The target is Traf5, from Percomorphaceae.

Target sequence: SAAEALREHLGTLEEKMKRHSGLLDIHATQLRTHSEHLQELEATSNDGKLIWKIEDFRNKRESEVKGHPPCLSSVPFHTGPCGYKMASKVYLNGDGEGRGTHLSLYVVLMVGDFDALLPWPFRQTVALSVLDQSGAGNHQSLSFKPDLTSKSFQRPTDEKAGNVAVGFSCFIPLIKLEEPQNATYVKEDTMFVKVKVDMVGLEQLLE

Starting nanobody, numbered sequentially along the chain rather than by an antibody scheme: DVQLQASGGGSVQAGGSLRLSCVASQNILIFNSLGWYRQVPGSQRERVALITNDLTYYAGSVEGRFTISRDNAKNSIYLQMNNLKPEDSAVYYCRASGANAYWGQGTQVTVSS

Backbone model:
């Protein structure tokens, strides 16, 4: 009958609508994933320098006081198109010696696609900075030359975590970040971290 | 390698003073954090005082009584301890850190009531 044919057609349409709704959910997830990857690519660098913008500073520090998460990680960056892959880690409430009193700031060597062609251990000087936003140019900067006996500078094997982080557990006292009256390093709830790898002695593979 | 030699500990009466010294085998300018820690047997090592990037930090229990200082020309770190209390009795260790960290051997401070 016409009524029976119409009911069957409606059942088919309802099933199709459920299937399309499921596909829309899958595509929304894929779009979000691709958007996140694009943002990561736009934030990274290939010249051994990274400027890491940390927004929502107070909320993130409060979360780290509770240990959830214990730290923040930057996007990976590279010392050249075929160079070392690295990332930075910051503990907004400190790590180890600096816990509760200092910001801790580190770098991590990550497994990179070109590691077989690079010299190991890693030997480049690394400079870490928290940038002065007052206009006075008084950036907090510390540098280190790698200890070539440290496992932190050997060729990484852990695809997810990279090597043990290395840097400064007592990089800057937290009291300097909590100076609301002059907004030196945290301004508009935002802090900038800079990482600079000294490229002296590295041979370019793309020439 | 860097070696740190701590000295200046001893026994004093409550209310007395001591000055601890720590001499490094290398230029202390390569370190961004210089400090003193103390440990009572059976307890965790406690941070007492730090110099980080030319700023000083003190544990609340010693604020106003202890002063940390450095002498770059002598590669030395000092802790001036005034108005000592029996609870300040501990082994005091100096520490110098940057990308790597180094500890002194410790010096005993004993404060009699």
């Amino acid at each position: 009958s016409a009524a029976e044919a119409l009911r069957e057609h409606l059942g088919t349409l309802e099933e199709k609508m459920k299937r399309h709704s499921g596909l829309l959910d899958i595509h929304a997830t894929q779009l979000r994933t691709h958007s996140e990857h694009l943002q990561e690519l736009e934030a990274t660098s290939n010249d051994g320098k990274l400027i890491w913008k940390i927004e929502d500073f107070r909320n993130k520090r409060e979360s780290e006081v509770k240990g959830h998460p214990p730290c923040l990680s930057s996007v990976p960056f590279h010392t050249g198109p075929c160079g070392y892959k690295m990332a930075s880690k910051v503990y907004l409430n400190g790590d180890g010696e600096g816990r509760g009193t200092h910001l801790s700031l580190y770098v991590v060597l990550m497994v990179g696609d070109f590691d077989a062609l690079l010299p190991w251990p890693f030997r480049q000087t690394v400079a870490l900075s928290v940038l002065d936003q007052s206009g006075a140019g008084n950036h907090q900067s510390l540098s280190f030359k790698p200890d070539l006996t440290s496992k932190s500078f050997q060729r990484p094997t852990d695809e997810k975590a990279g090597n043990v982080a290395v840097g400064f557990s007592c990089f800057i006292p937290l009291i300097k970040l909590e100076e609301p009256q002059n907004a030196t390093y945290v301004k508009e709830d935002t802090m900038f971290v800079k990482v600079k790898v000294d490229m002296v002695g590295l041979e370019q593979l793309l020439e | 390698d860097v070696q740190l030699q701590a000295s200046g500990g001893g026994s004093v009466q409550a209310g007395g003073s001591l000055r601890l010294s720590c001499v490094a085998s290398q230029n202390i300018l390569i370190f961004n954090s210089l400090g003193w820690y103390r440990q009572v047997p059976g307890s965790q090592r406690e941070r007492v005082a730090l110099i980080t990037n030319d700023l000083t930090y003190y544990a609340g229990s010693v604020e106003g009584r202890f002063t940390i200082s450095r002498d770059n020309a002598k590669n030395s770190i000092y802790l001036q301890m005034n108005n000592l209390k029996p609870e300040d009795s501990a082994v005091y260790y100096c520490r110098a850190s940057g990308a790597n960290a180094y500890w002194g051997q410790g010096t005993q401070v004993t404060v009699s009531s």

Every structure and outcome described here is a model's prediction, and none comes from experiment.

Serine in place of the binder's Leu29 (CDR1), with serine in place of Gly98 (CDR3), appears beneficial to predicted binding. The starting design has no reliable placement on the target, whereas this variant does. Ser29 makes no lasting contact and Ser98 only grazes the target's Gly167 and Phe168, so the contacts hardly explain the gain. The variant becomes the template, the best design so far, on which further changes are made.

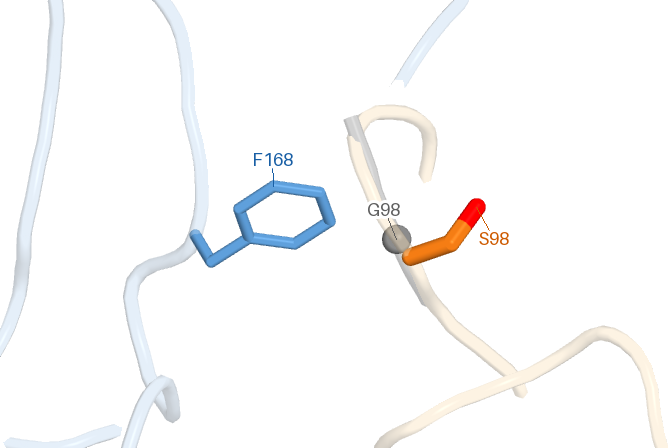
Serine in place of Gly98 near the target's Phe168, with the old side chain gray, the new one orange and target residues blue. Here and below, any dashes link polar atoms that lie close in one sampled model; a bond that most other predictions lack is treated as absent in the text.

With tryptophan in place of Thr52 in CDR2, the predicted grip on the target loosens sharply. The threonine hydrogen-bonds to the target's His102 and rests against it and Cys170, while the variant finds no dependable pose. The much larger ring may not be accommodated in this template, which keeps Thr52.

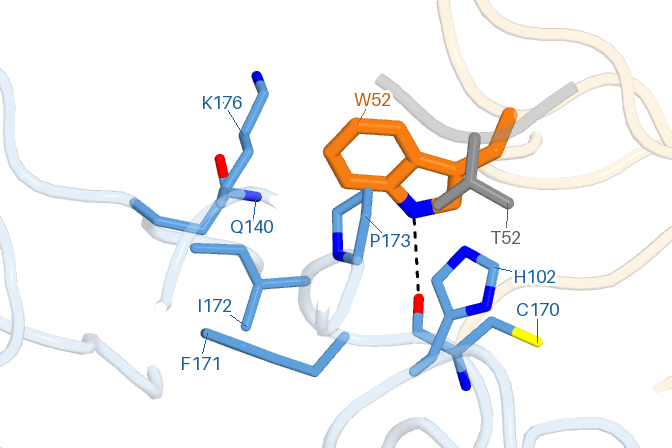
Tryptophan in place of Thr52, with the target's His102, Gln140, Cys170 to Pro173 and Lys176.

The thing to know about phenylalanine in place of Tyr57 in CDR2 is that it strengthens the modelled interaction. The ring still lies against the target's His102 and Pro173 and now reaches Thr101, although the binder's Asn53 loses a hydrogen bond to the backbone of the target's Phe171. Shedding the hydroxyl may let the ring settle more closely. Phe57 joins the template.

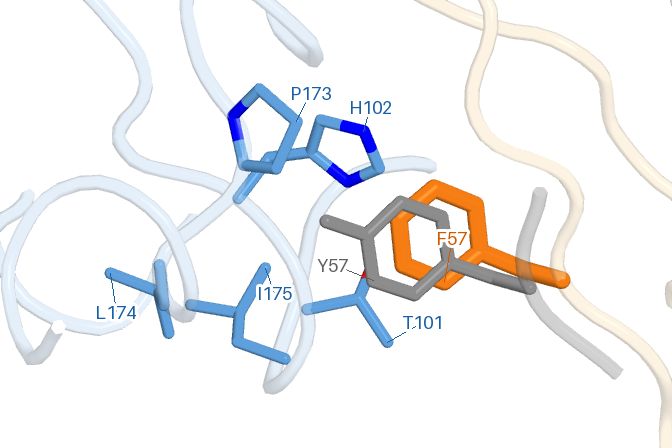
Phenylalanine in place of Tyr57, with the target's Thr101, His102 and Pro173 to Ile175.

Lysine in place of Asn32 and leucine in place of Ser33, both in CDR1, with phenylalanine in place of Leu55 in CDR2, appear severely detrimental to predicted binding. In the template, Asn32 touches the target's Leu142 and hydrogen-bonds to the Cys170 backbone, Ser33 brushes Cys170, and Leu55 rests on Pro173. The variant cannot be placed reliably and is dropped. Every new side chain is larger, which suggests crowding, but no single change can be blamed.

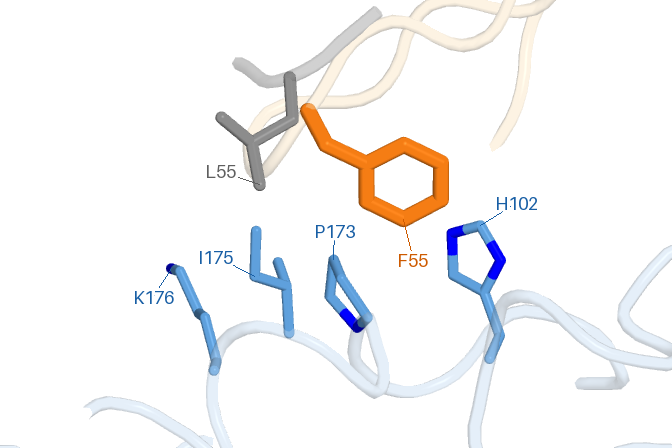
Phenylalanine in place of Leu55, overlaid on the template's pose, with the target's His102, Pro173, Ile175 and Lys176.

With valine in place of Asn32, tryptophan in place of Thr52 and glutamine in place of Asn100 (CDR3), the computed grip tightens. Val32 gives up the backbone hydrogen bond to the target's Cys170 but fits against the nonpolar Leu142 and Phe168. Trp52 now bonds to that backbone and spreads across His102, Gln140, Cys170, Phe171, Ile172, Pro173 and Lys176. The longer Gln100 hydrogen-bonds to Asp147, which asparagine scarcely reached.

All three enter the template, with the credit undivided. Since tryptophan alone fared badly earlier, its value seems to depend on its surroundings, perhaps on Val32 freeing the Cys170 backbone, though Phe57 and Gln100 are also new since then.

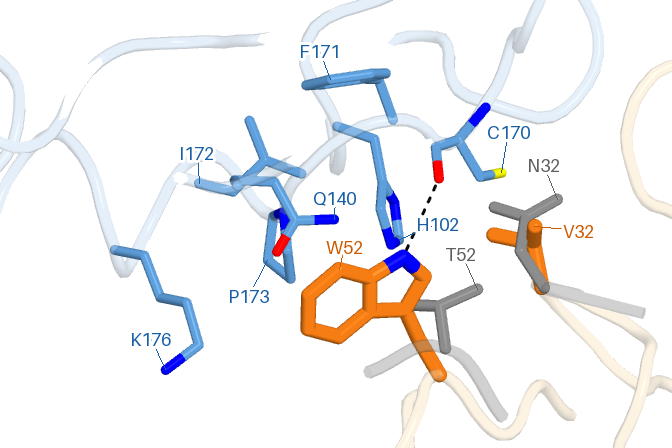
Tryptophan in place of Thr52 and valine in place of Asn32, with the target's His102, Gln140, Cys170 to Pro173 and Lys176.

Phenylalanine in place of Trp52, with leucine in place of Arg95 in CDR3, greatly weakens the predicted interaction. No credible pose remains, and the template stands. Phenylalanine lacks tryptophan's breadth and its hydrogen-bonding ring NH, while leucine cannot replace the salt bridge from Arg95 to the target's Glu97. Either loss could be responsible.

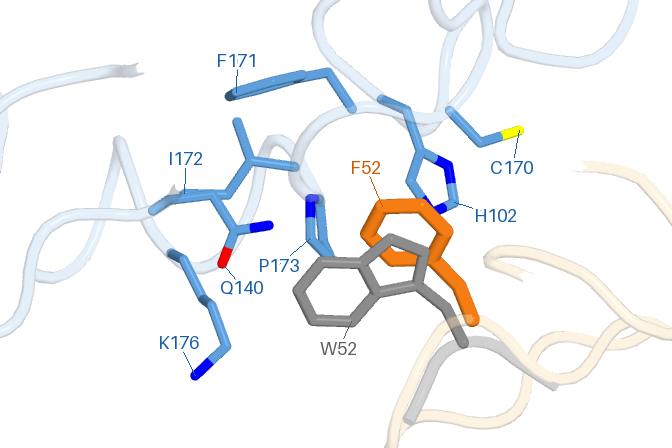
Phenylalanine in place of Trp52, overlaid on the template's pose, with the target's His102, Gln140, Cys170 to Pro173 and Lys176.

Aspartate in place of Trp52, asparagine in place of Arg95 and tyrosine in place of Ala99 (CDR3) appear highly detrimental to modelled binding. This variant also has no trustworthy placement and is discarded. It puts a small acid on a largely nonpolar patch, removes the charge facing the target's Glu97, and adds bulk where alanine fits against Phe144 and Phe168. These effects cannot be separated.

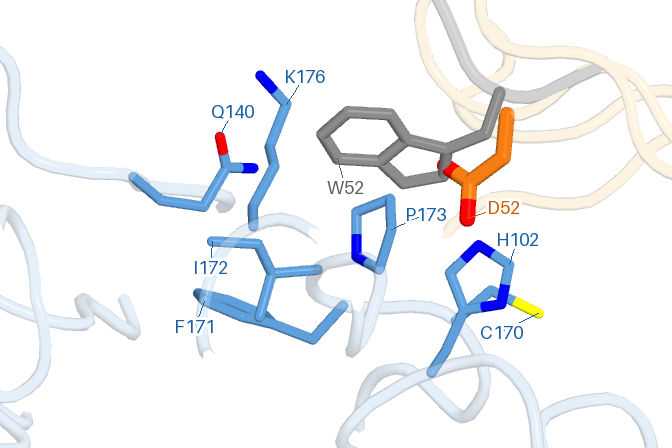
Aspartate in place of Trp52, overlaid on the template's pose, with the target's His102, Gln140, Cys170 to Pro173 and Lys176.

With threonine in place of Ser33, the expected grip tightens. Serine only skims the target's Glu97 and Cys170, whereas threonine sits firmly against Cys170. Its extra methyl group probably fills a small gap. The template takes on Thr33.

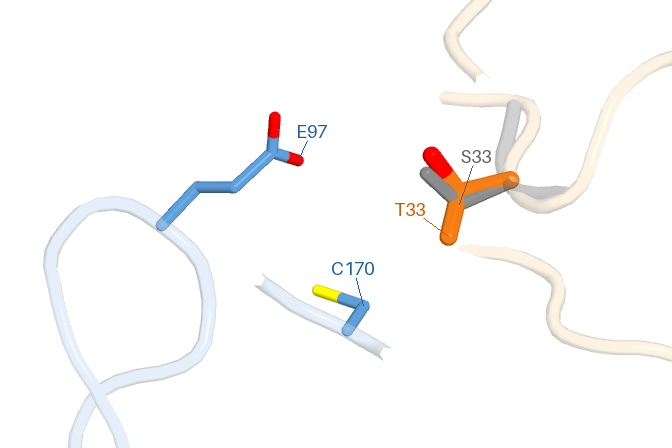
Threonine in place of Ser33, with the target's Glu97 and Cys170.

Alanine in place of Leu50 and valine in place of Leu55, both in CDR2, greatly weaken the computed interaction. Leu50 lies at the edge of the target's His102 and Cys170, and Leu55 covers Pro173. With both shortened, the pose becomes uncertain, possibly through lost nonpolar contact or poorer support for the loop. Both leucines stay.

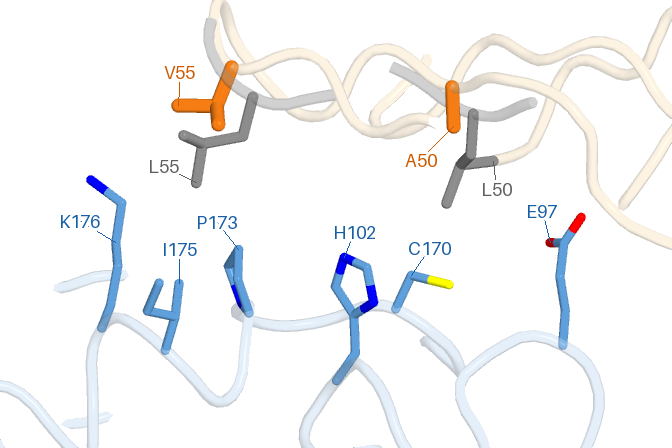
Valine in place of Leu55 and alanine in place of Leu50, with the target's Glu97, His102, Cys170, Pro173, Ile175 and Lys176.

Threonine in place of both Trp52 and Gln100 appears strongly detrimental to predicted binding. Thr52 regains its hydrogen bond to the target's His102 but leaves the rest of the tryptophan's patch uncovered, and Thr100 hardly reaches Asp147. Both side chains seem too short, and neither is kept.

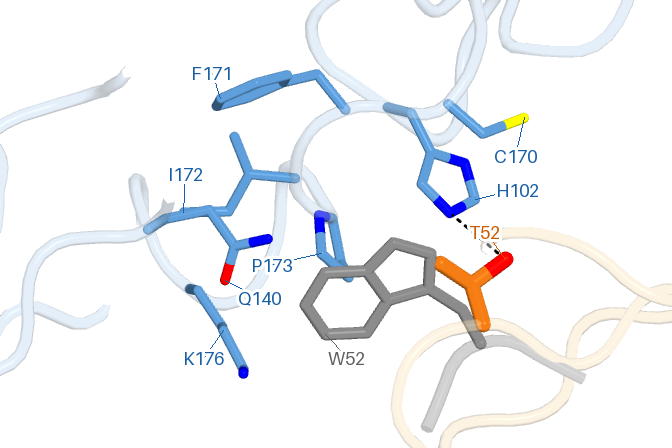
Threonine in place of Trp52, with the target's His102, Gln140, Cys170 to Pro173 and Lys176.

With serine in place of Thr33 and glycine in place of Ser98, the modelled grip loosens considerably. Ser33 returns to glancing contact with the target's Glu97 and Cys170, undoing the earlier gain. Gly98 grazes Gly167 and Phe168 just as serine does, so any cost there may come from a more flexible loop. The template is unchanged.

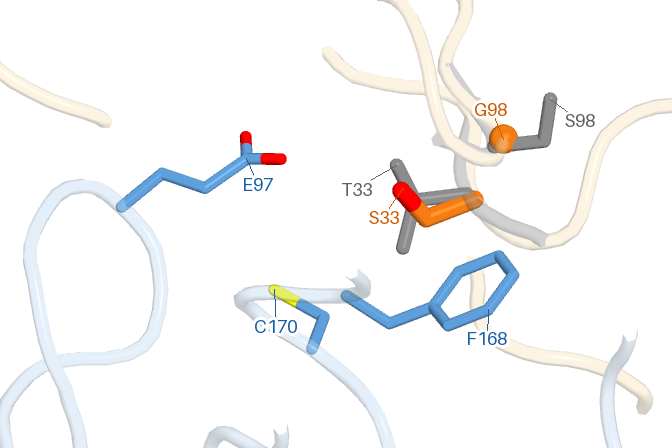
Serine in place of Thr33 and glycine in place of Ser98, with the target's Glu97, Phe168 and Cys170.

Asparagine in place of Ile30 (CDR1), glycine in place of Asn53 (CDR2) and threonine in place of Ser98 together strengthen the predicted interaction. Positions 30 and 53 have no persistent target contact before or after, and Thr98 still only brushes the target's Gly167 and Phe168. The contacts do not account for the improvement. All three pass into the template.

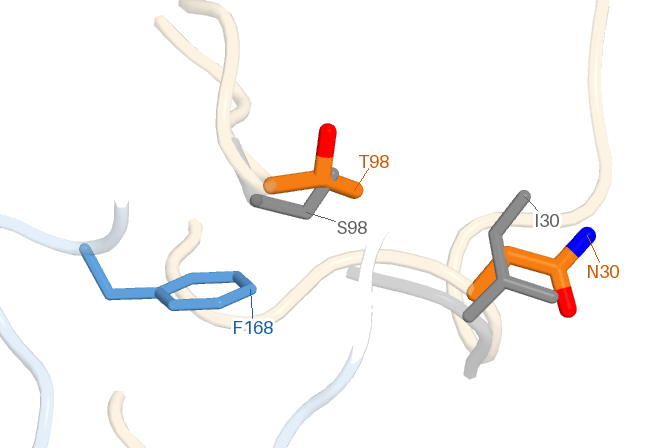
Threonine in place of Ser98 and asparagine in place of Ile30, with the target's Phe168.

Isoleucine in place of Trp52 appears very detrimental to computed binding. This change alone leaves no reliable pose, so Trp52 stays. Nonpolar character is evidently not enough: this template seems to need the broad ring, its hydrogen bond to the backbone of the target's Cys170, or both.

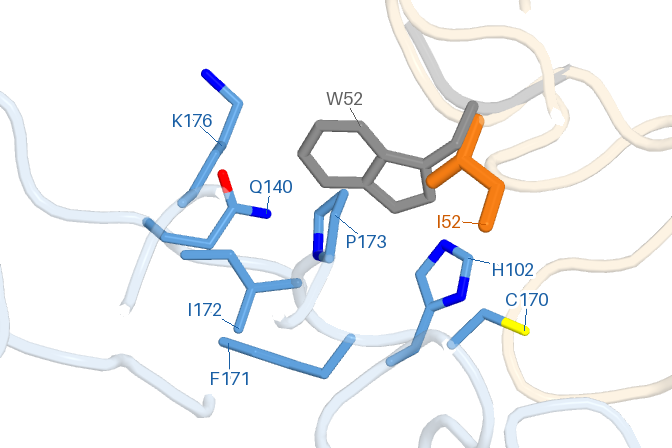
Isoleucine in place of Trp52, overlaid on the template's pose, with the target's His102, Gln140, Cys170 to Pro173 and Lys176.

With isoleucine in place of Phe57, the predicted grip loosens markedly. Isoleucine loses the target's Pro173 and only just meets Thr101 and His102. A flat ring probably spans this surface better than a short, branched chain, and the template retains Phe57.

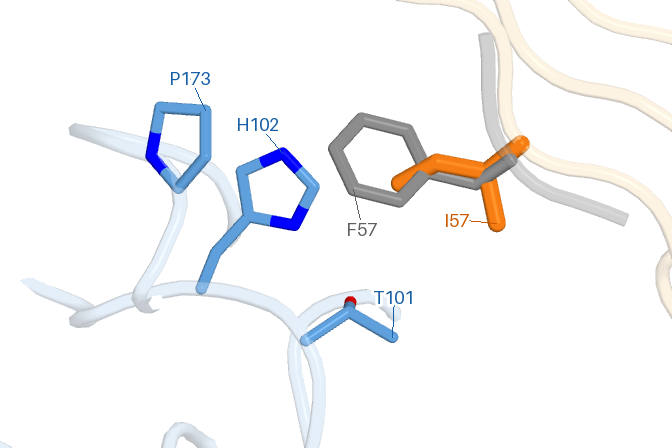
Isoleucine in place of Phe57, with the target's Thr101, His102 and Pro173.

Isoleucine in place of Leu55, leucine in place of Phe57 and serine in place of Ala99 weaken the expected interaction. Ile55 keeps the target's Pro173 and adds Lys176, and Ser99 keeps Phe144 and Phe168. Leu57, however, holds only Thr101, and the binder's Trp52 no longer presses against Cys170. Losing the ring at 57 is a plausible cause, though this variant does not isolate it. The changes are set aside.

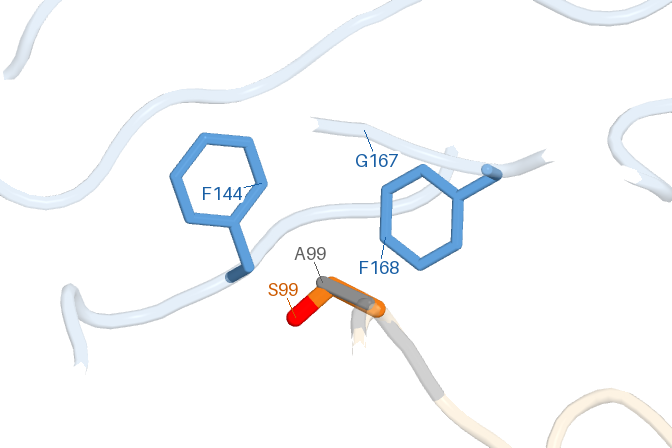
Serine in place of Ala99, with the target's Phe144, Gly167 and Phe168.

The best design overall carries Ser29, Asn30, Val32, Thr33, Trp52, Gly53, Phe57, Thr98 and Gln100. It has a confidently modelled interface and is predicted to bind far better than the starting nanobody.

Final sequence: DVQLQASGGGSVQAGGSLRLSCVASQNISNFVTLGWYRQVPGSQRERVALIWGDLTFYAGSVEGRFTISRDNAKNSIYLQMNNLKPEDSAVYYCRASTAQAYWGQGTQVTVSS

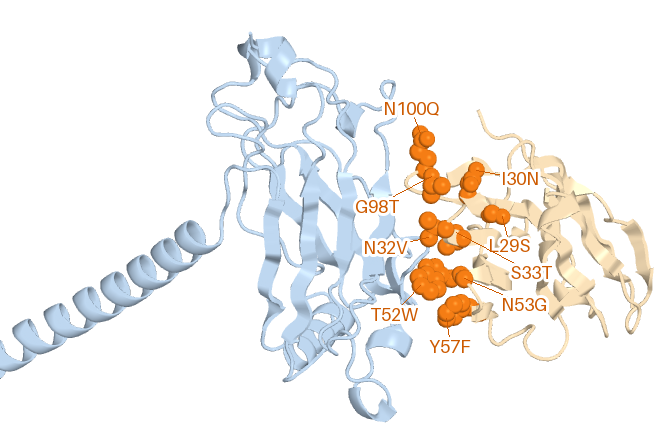
The final complex, with the target pale blue, the binder pale orange and side chains that differ from the start as orange spheres.

On this target, the predictions favor covering His102 and the stretch from Cys170 to Pro173 with the binder's CDR2: tryptophan at 52, in the company of Val32, phenylalanine at 57 and leucine at 55. Compact side chains suit the neighboring surface, with Val32 on the target's Leu142 and Phe168, Thr33 on Cys170, and Ala99 on Phe144 and Phe168. Polar partners complete the interface. The binder's Gln100 hydrogen-bonds to Asp147, and Arg95 lies against Glu97, while the framework's Tyr37 bonds to Glu97 and its Arg47 to Thr101 and the Glu97 backbone.

The predictions disfavor smaller residues at 52 once tryptophan is established, and aliphatic residues at 57. On the weaker evidence of combined changes, they also argue against removing Arg95, shortening Leu50 and Leu55, restoring Gly98, or adding much bulk at 32, 33, 55 or 99.